# Mutating an antibody against a DUF86 domain protein

The surface this antibody covered was largely helical, with a patch of leucine, isoleucine and phenylalanine side chains bordered by acidic residues and arginines. It belonged to a DUF86 domain-containing protein from a Candidatus Bathyarchaeota archaeon. All structures and binding outcomes here were computed, not measured.

Target: MLVDAYQKGWALRYLREAIDEINIARKDSRAFNLLLDALKKIEMAVYCSLGEPLLIENIVEDFVERDLMPRGPIIKHLVEIKKTIKRLENTLHERLDNTFFRELDNILSIASKIVDLITSLCAED

Starting antibody variable domains: VH: QVQLQQSGAELVRAGSSVKMSCKASGYSFKNMIINWVKQRPGQGLEWIGYIISGFDAISYNEKFKGKTTLTVDRSSSTAYMQLRSLTSEDAAVYFCARLTVSQKYKKSYKLDSWGQGTTLTVSS VL: DIQMTQTTSSLSASLGDRVTISCRASQDISKRVNWYQQKPDGTVKLLIYYNSNLASGVPSRFSGSGSGTDYSLTISNLEHEDIATYFCQQSRRFEATFGGGTKLEIK

A model of the two together, with the target as the first chain:
């Protein structure tokens, strides 16, 4: 779990950059490569905030691949984000519509809440 | 180098509860995932569940759902396991161990540091 | 669920011998197997991870091999300190599923 100001700063930077890229892609449909990068940055922001990112990513992948029911609220949200990212990556070959951006905004909101929660808990240390 | 120190042996009446501890040193506790493992006398090792230190993100072996509660205290770098409604089948040695994953090999988990074990005896 | 089976529950050998302990998985685990040593005092340590990699401080007389569903731990030049119970564990999934263990004794 991220507890220092340096790792908190990187998590927040990834979120800001993802937001900027999404805003550019809304205005220019030719910028779909920014959406791929934004999806990666959303995921990186969350894992960066949690520490041990490789271990957590492996556990989340296990839950997704095996369709397991997560028990904790943080793991539940991580699984939801991963499933949504996979779905959105698969639809990038199709027309990007309001549904795509609504789902993207939803996971960005969830990721922001997780980063805020984790970084506020670690700041108390 | 991570070291896990477990609490001492417990003798507890059937029907009551017990809480045992696992204290970590030598690494940042905030990022550890602590596993708990049961070993009945003369038998093998059985996974109970894990907890991610620093918040309540846990998973249980279905066999132990309702029997166990895993918690952490970040200020003392200590993980806890509580067993409730004790029966003779709960008499065992209980280990804590750190879960890690290989940096080189995809999806290769390991328990690379183990506590010394806590012996639980259940009286009728 | 991935089940791990060690059909030999105990094994006796002489000092200096080479012993092999077998472990079978219920499905292909693609070399994701670990081996643990439990000394007579009950302490447990990791010996081998990902089929054949020695954990830190483990003597080179320990080795692991196998593929698919069939795996083994080999101890060459057996020493008194090797008296222990040896457990295999699937490491493909985060659940720590163990084999039943093989107790090694010196004749």
């Amino acid at each position: 779990m991220l507890v220092d100001a340096y790792q908190k700063g990187w998590a927040l930077r990834y979120l800001r950059e993802a937001i900027d890229e999404i805003n550019i892609a809304r205005k220019d449909s030719r910028a779909f490569n920014l959406l791929l990068d934004a999806l990666k940055k959303i995921e990186m922001a969350v894992y960066c905030s949690l520490g041990e990112p490789l271990l957590i990513e492996n556990i989340v992948e296990d839950f997704v691949e095996r369709d397991l029911m997560p028990r904790g609220p943080i793991i539940k949200h991580l699984v939801e984000i991963k499933k949504t990212i996979k779905r959105l990556e698969n639809t990038l070959h199709e027309r990007l519509d309001n549904t795509f951006f609504r789902e993207l905004d939803n996971i960005l909101s969830i990721a922001s809440k997780i980063v805020d929660l984790i970084t506020s808990l670690c700041a108390e240390d | 180098q991570v070291q896990l120190q477990q609490s001492g042996a417990e003798l507890v009446r059937a029907g009551s509860s017990v809480k045992m501890s696992c204290k970590a040193s030598g690494y940042s506790f905030k990022n550890m995932i602590i596993n708990w493992v049961k070993q009945r006398p003369g038998q093998g090792l059985e996974w109970i569940g894990y907890i991610i230190s620093g918040f309540d993100a846990i998973s249980y072996n279905e066999k132990f759902k309702g029997k166990t509660t895993l918690t952490v205290d970040r200020s003392s770098s200590t993980a806890y396991m509580q067993l409730r409604s004790l029966t003779s089948e709960d008499a065992a040695v209980y280990f804590c161990a750190r879960l890690t994953v290989s940096q080189k090999y995809k999806k290769s988990y390991k328990l690379d540091s183990w506590g010394q074990g806590t012996t639980l005896t259940v009286s009728s | 669920d991935i089940q791990m089976t060690q059909t030999t529950s105990s094994l006796s050998a002489s000092l200096g011998d080479r012993v092999t302990i077998s472990c079978r998985a219920s499905q292909d685990i693609s070399k994701r197997v670990n081996w643990y040593q439990q000394k007579p005092d009950g302490t447990v340590k990791l010996l081998i991870y990902y089929n054949s990699n020695l954990a830190s401080g483990v003597p080179s007389r320990f080795s692991g091999s196998g593929s698919g569903t069939d795996y083994s731990l080999t101890i060459s030049n057996l020493e008194h300190e090797d008296i222990a119970t040896y457990f295999c564990q699937q490491s493909r999934r985060f659940e720590a599923t163990f084999g039943g263990g093989t107790k090694l004794e010196i004749k």

Numbering runs sequentially along each chain. Antibody residues are marked heavy-chain or light-chain, and unmarked numbered residues are the target's. Each round mutated the working design, meaning the best so far.

## Round 1: heavy-chain Ser102 to Leu and Tyr109 to Asp

The serine only grazed Leu54, but the tyrosine lay against Leu55, Asn58, Ile59 and Asp62, hydrogen bonding to Asp62 and the helix backbone. Predicted affinity decreased sharply, and no reliable pose emerged. Aspartate probably sacrificed the ring's packing while putting negative charge beside Asp62.

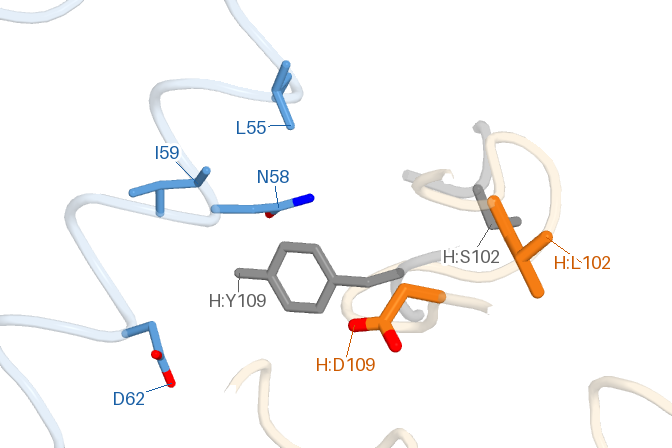
Heavy-chain Tyr109 to Asp and Ser102 to Leu near Asn58 and Asp62, with old side chains gray, new ones orange and target residues blue. In every panel, a dashed line is a polar contact in that particular model; the discussion ignores those that don't recur across predictions.

## Round 2: heavy-chain Ile58 to Tyr, Ser102 to Phe and Lys107 to Asp; light-chain Arg93 to Lys

Heavy-chain Lys107 formed a salt bridge with Glu65, and light-chain Arg93 leaned on Arg66. The other two hardly reached the target. Predicted affinity decreased. The pose was uncertain, but Glu65 may have repelled the new aspartate.

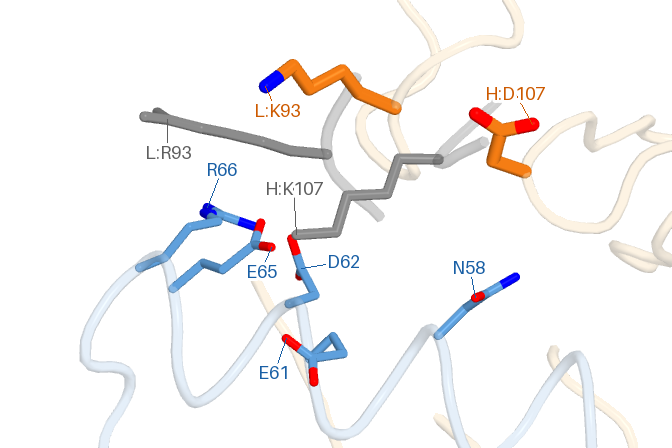
Heavy-chain Lys107 to Asp and light-chain Arg93 to Lys near Glu65 and Arg66.

## Round 3: heavy-chain Tyr50 to Glu and Gly54 to Leu; light-chain Arg92 to Tyr and Arg93 to Ser

Light-chain Arg92 paired with Asp62 and Glu65, its neighbor touched Arg66, and both heavy-chain residues made marginal contact. A large decrease in predicted affinity followed, with no dependable pose. Losing the arginine's salt bridges may have contributed.

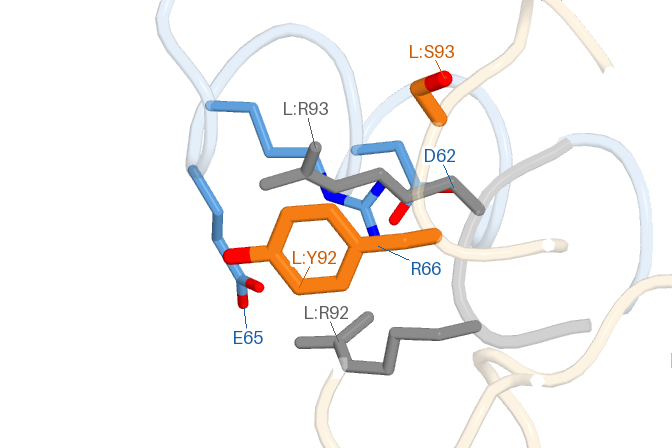
Light-chain Arg92 to Tyr and Arg93 to Ser near Asp62, Glu65 and Arg66.

## Round 4: light-chain Arg93 to Leu and Glu95 to Arg

Both original residues met Arg66, the arginine as a like charge and the glutamate through a salt bridge. Predicted affinity fell steeply. The antibody could not be placed reliably, but the charge reversal plausibly turned attraction into repulsion.

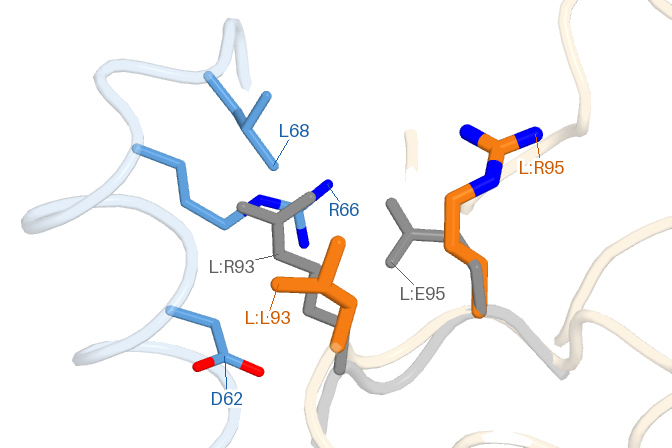
Light-chain Glu95 to Arg and Arg93 to Leu near Arg66, overlaid on the earlier pose.

## Round 5: light-chain Glu95 to Thr

Here only the glutamate paired with Arg66 changed. Predicted affinity again decreased sharply. Although the pose was unresolved, this isolated mutation suggested that the salt bridge mattered, since a short, neutral threonine cannot form one.

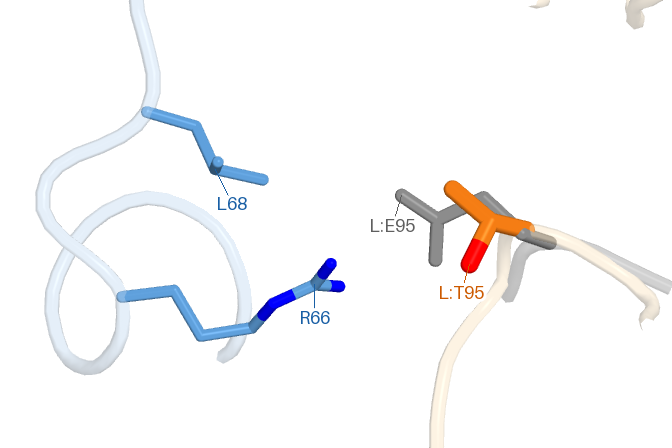
Light-chain Glu95 to Thr near Arg66 and Leu68, overlaid on the earlier pose.

## Round 6: heavy-chain Phe55 to Tyr and Tyr109 to His; light-chain Arg93 to Lys and Glu95 to Phe

Heavy-chain Phe55 nestled among Met1, Leu50, Ile74 and Ile118, heavy-chain Tyr109 gripped the helix around Asn58, and the light-chain pair met Arg66. Predicted affinity decreased. With no trustworthy pose, the missing salt bridge was only one candidate cause.

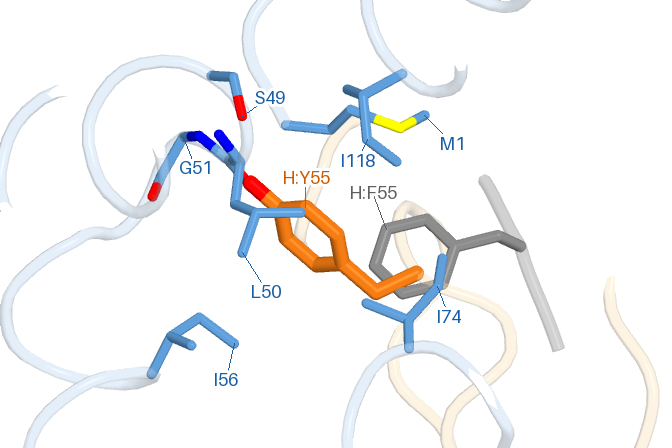
Heavy-chain Phe55 to Tyr near Leu50, Ile74 and Ile118, overlaid on the earlier pose.

## Round 7: heavy-chain Ile58 to Leu; light-chain Phe94 to Leu

The isoleucine skimmed Arg71 and Gly72, while the phenylalanine covered Ile59, Asp62, Phe63 and Leu68. Predicted affinity went down, leaving the starting antibody as the working design. No clear pose emerged, but leucine probably covered less surface than the ring.

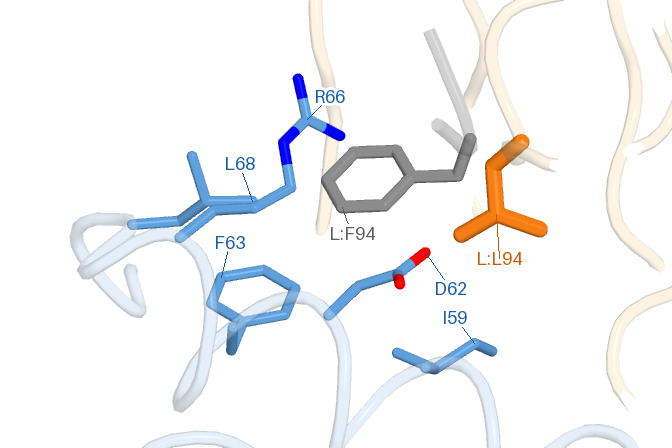
Light-chain Phe94 to Leu near Ile59, Phe63 and Leu68.

## Round 8: heavy-chain Asn31 to Ile

This asparagine, in the first heavy-chain binding loop, rested against Met1 and Glu52. Predicted affinity increased, and the variant became the working design. The isoleucine met Leu50, and heavy-chain Ile33 gained contact with Ile59. A nonpolar side chain likely suited this edge of the hydrophobic patch.

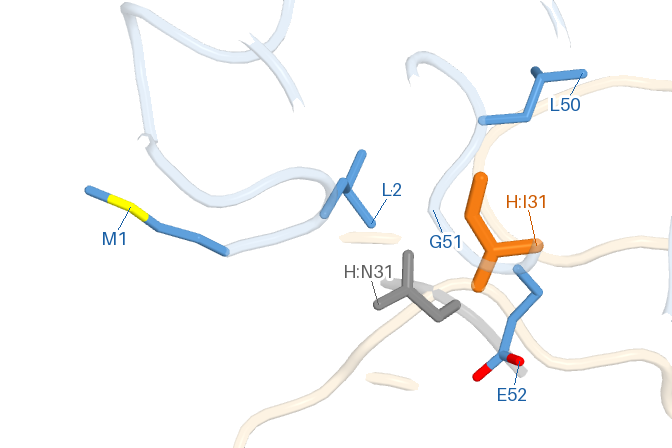
Heavy-chain Asn31 to Ile near Met1, Leu50 and Glu52.

## Round 9: heavy-chain Ile33 to Asn and Asp56 to Gly

The isoleucine touched Leu55 and Ile59, and the aspartate brushed Gly72 and Pro73. Together the mutations increased predicted affinity, and both were kept.

The asparagine retained Leu55 and hydrogen bonded to Glu52, which also gained a salt bridge from heavy-chain Arg98. The glycine made no lasting contact. Heavy-chain Tyr50 now reached Ile59, and heavy-chain Ile58 reached Phe63. Giving Glu52 polar partners may have helped, though neither mutation was tested alone.

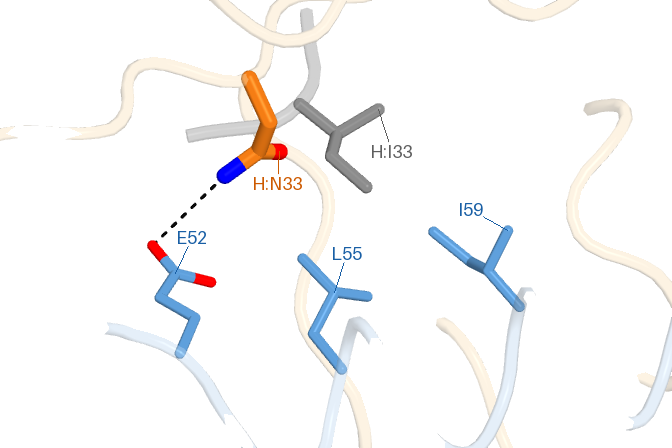
Heavy-chain Ile33 to Asn near Glu52, Leu55 and Ile59.

## Round 10: heavy-chain Ser28 to Trp, Lys30 to Asn, Gly54 to Glu and Phe55 to Leu

In the working design, the lysine engaged Asp4 and Cys122, and the phenylalanine sat among Leu50, Ile56, Ile74 and Leu78. The serine and glycine were peripheral. Predicted affinity increased, and all four mutations were carried forward.

The asparagine hydrogen bonded to Gln7, the glutamate lay against Leu50, and the leucine kept Leu50 and Ile74. The tryptophan scarcely touched the target, and heavy-chain Asn33 lost its bond to Glu52. The fit around Leu50 may have improved, but no single mutation could be credited.

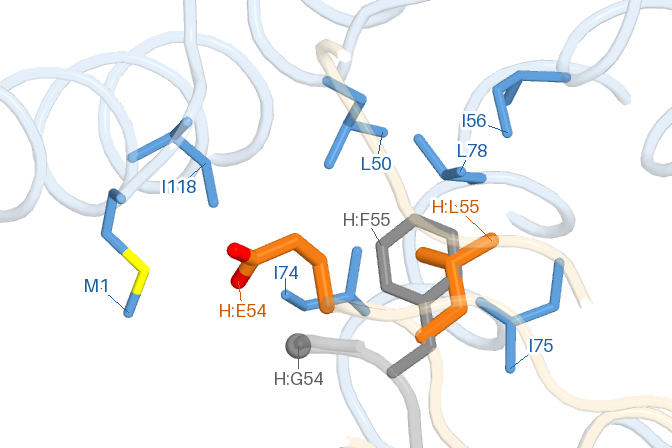
Heavy-chain Phe55 to Leu and Gly54 to Glu near Leu50 and Ile74.

## Round 11: heavy-chain Phe29 to Ser, Arg98 to Gln and Lys107 to Arg; light-chain Glu95 to Gln

The phenylalanine grazed Leu2, while the arginine, lysine and glutamate formed salt bridges with Glu52, Glu65 and Arg66, respectively. Predicted affinity decreased substantially.

The new arginine preserved the Glu65 bridge and the serine hydrogen bonded to Glu52, but neither glutamine could pair charges. Those lost bridges probably outweighed the gains.

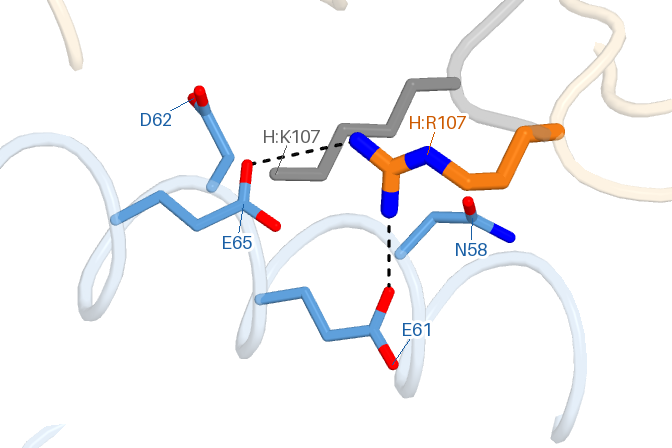
Heavy-chain Lys107 to Arg near Asn58, Glu61 and Glu65.

## Round 12: heavy-chain Leu55 to Tyr and Gly56 to Asp

The leucine contacted Leu50 and Ile74, and the glycine had no steady partner. This pair decreased predicted affinity. The tyrosine reached Ile118 and Leu121 instead, while the aspartate met Gly72. The larger, more polar ring may have fitted the leucine's site poorly.

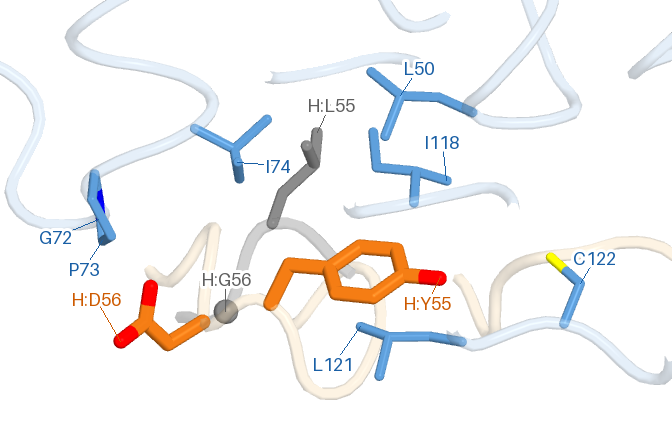
Heavy-chain Leu55 to Tyr and Gly56 to Asp near Gly72, Ile118 and Leu121, with the old antibody overlaid on the new pose.

## Round 13: heavy-chain Tyr50 to Phe, Gln103 to Leu, Lys107 to Asn and Tyr109 to Ile

All four residues lined one target helix, between them contacting Leu54, Asn58, Ile59, Glu61, Asp62 and Glu65. The decrease in predicted affinity was large. None of the replacements made more than glancing contact, and losing the Glu65 salt bridge and the hydrogen bonds to Asn58 and Asp62 was a likely cause.

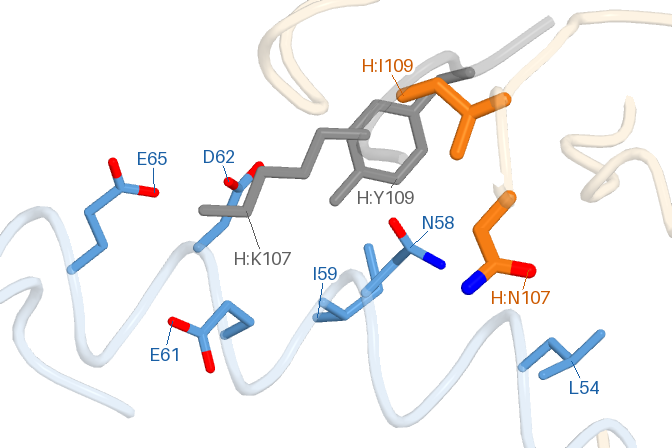
Heavy-chain Tyr109 to Ile and Lys107 to Asn near Asn58, Asp62 and Glu65.

## Round 14: heavy-chain Phe29 to Tyr, Tyr50 to Arg, Ile52 to Thr and Leu55 to Ile

The phenylalanine brushed Leu2, the tyrosine covered Ile59, the isoleucine met Ile56, and the leucine touched Leu50 and Ile74. Predicted affinity dropped sharply.

The new tyrosine reached Glu52 and the new isoleucine broadened its contacts, but arginine and threonine barely met the target. Placing charged and polar groups opposite Ile56 and Ile59 plausibly cost more than was gained.

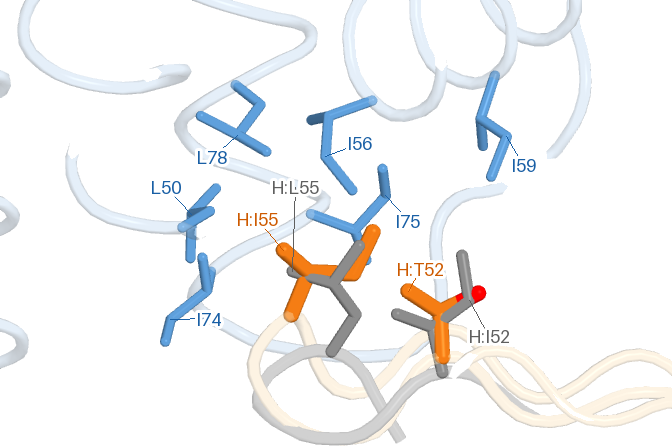
Heavy-chain Leu55 to Ile and Ile52 to Thr near Leu50, Ile56 and Ile59.

## Round 15: light-chain Phe94 to Leu

The phenylalanine spanned Ile59, Asp62, Phe63 and Leu68, and its backbone hydrogen bonded to Asp62. On its own, this mutation decreased predicted affinity. Leucine kept only Ile59, suggesting that the broad ring was needed to cover this surface.

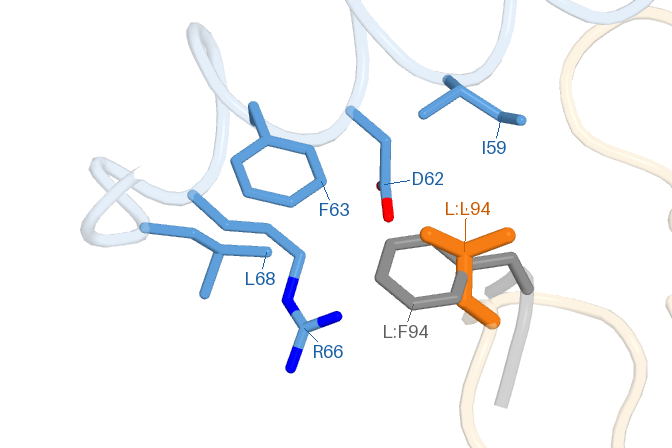
Light-chain Phe94 to Leu near Ile59, Asp62, Phe63 and Leu68.

## Round 16: heavy-chain Ile52 to Tyr, Leu99 to Gln, Ser102 to Thr and Tyr109 to Trp

The isoleucine touched Ile56, the tyrosine hydrogen bonded to Asn58 and Asp62, and the other two skimmed Leu55 and Leu54. Predicted affinity decreased greatly.

The pose shifted. The new tyrosine and glutamine both met Leu55, but tryptophan found no stable contact. Added bulk may have displaced the antibody, and tryptophan lacks tyrosine's hydroxyl.

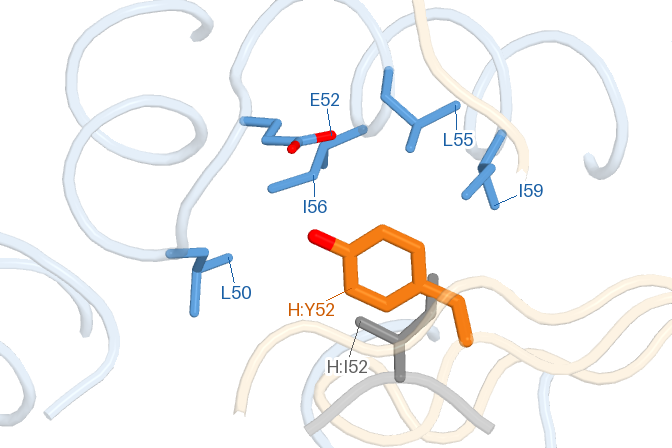
Heavy-chain Ile52 to Tyr near Leu55, Ile56 and Ile59.

## Round 17: heavy-chain Gly56 to Asp; light-chain Phe94 to Leu

The glycine had no lasting contact, while the phenylalanine covered the patch around Phe63. Predicted affinity decreased. The aspartate met Gly72 and Pro73, but leucine again held only Ile59, a loss the new contacts apparently did not offset.

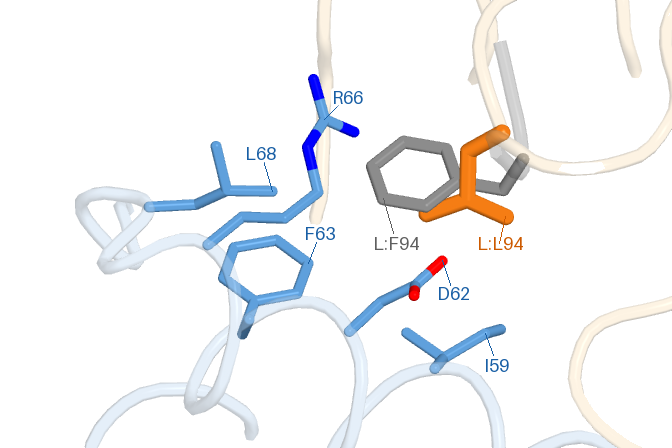
Light-chain Phe94 to Leu beside Ile59, Phe63 and Leu68.

## The final design and what the target wants

The best design came from round 10: VH: QVQLQQSGAELVRAGSSVKMSCKASGYWFNIMNINWVKQRPGQGLEWIGYIISELGAISYNEKFKGKTTLTVDRSSSTAYMQLRSLTSEDAAVYFCARLTVSQKYKKSYKLDSWGQGTTLTVSS VL: DIQMTQTTSSLSASLGDRVTISCRASQDISKRVNWYQQKPDGTVKLLIYYNSNLASGVPSRFSGSGSGTDYSLTISNLEHEDIATYFCQQSRRFEATFGGGTKLEIK

It carried heavy-chain Ser28 to Trp, Lys30 to Asn, Asn31 to Ile, Ile33 to Asn, Gly54 to Glu, Phe55 to Leu and Asp56 to Gly. Its predicted affinity was far above the starting antibody's, with moderate confidence in the modelled interface.

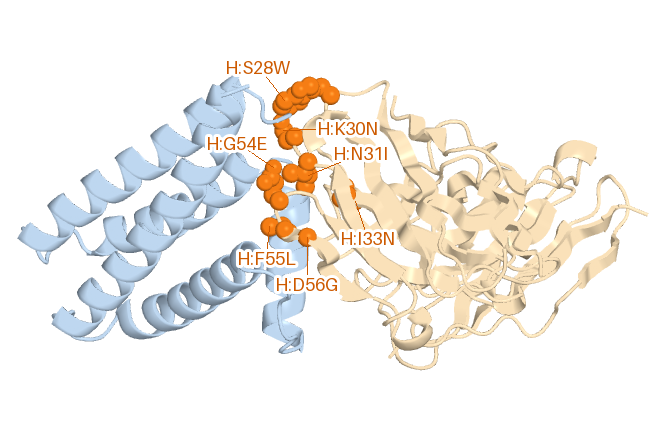
The final complex, with the target pale blue, the antibody pale orange and mutated side chains as orange spheres.

The predictions favored covering the target's hydrophobic patch with nonpolar side chains. Single mutations supported isoleucine at heavy-chain position 31 and an aromatic ring at light-chain position 94. Combined mutations also pointed to heavy-chain Tyr50, heavy-chain Ile52 and heavy-chain Leu55.

Around that patch, they favored complementary polar partners, most clearly light-chain Glu95 opposite Arg66. Less direct evidence supported heavy-chain Arg98 opposite Glu52, heavy-chain Lys107 opposite Glu65, and heavy-chain Tyr109 bonding to Asn58 and Asp62. The changes to avoid were neutralizing or reversing those charges, replacing that tyrosine, shrinking the light-chain ring, and giving up the packing against Ile56 and Ile59.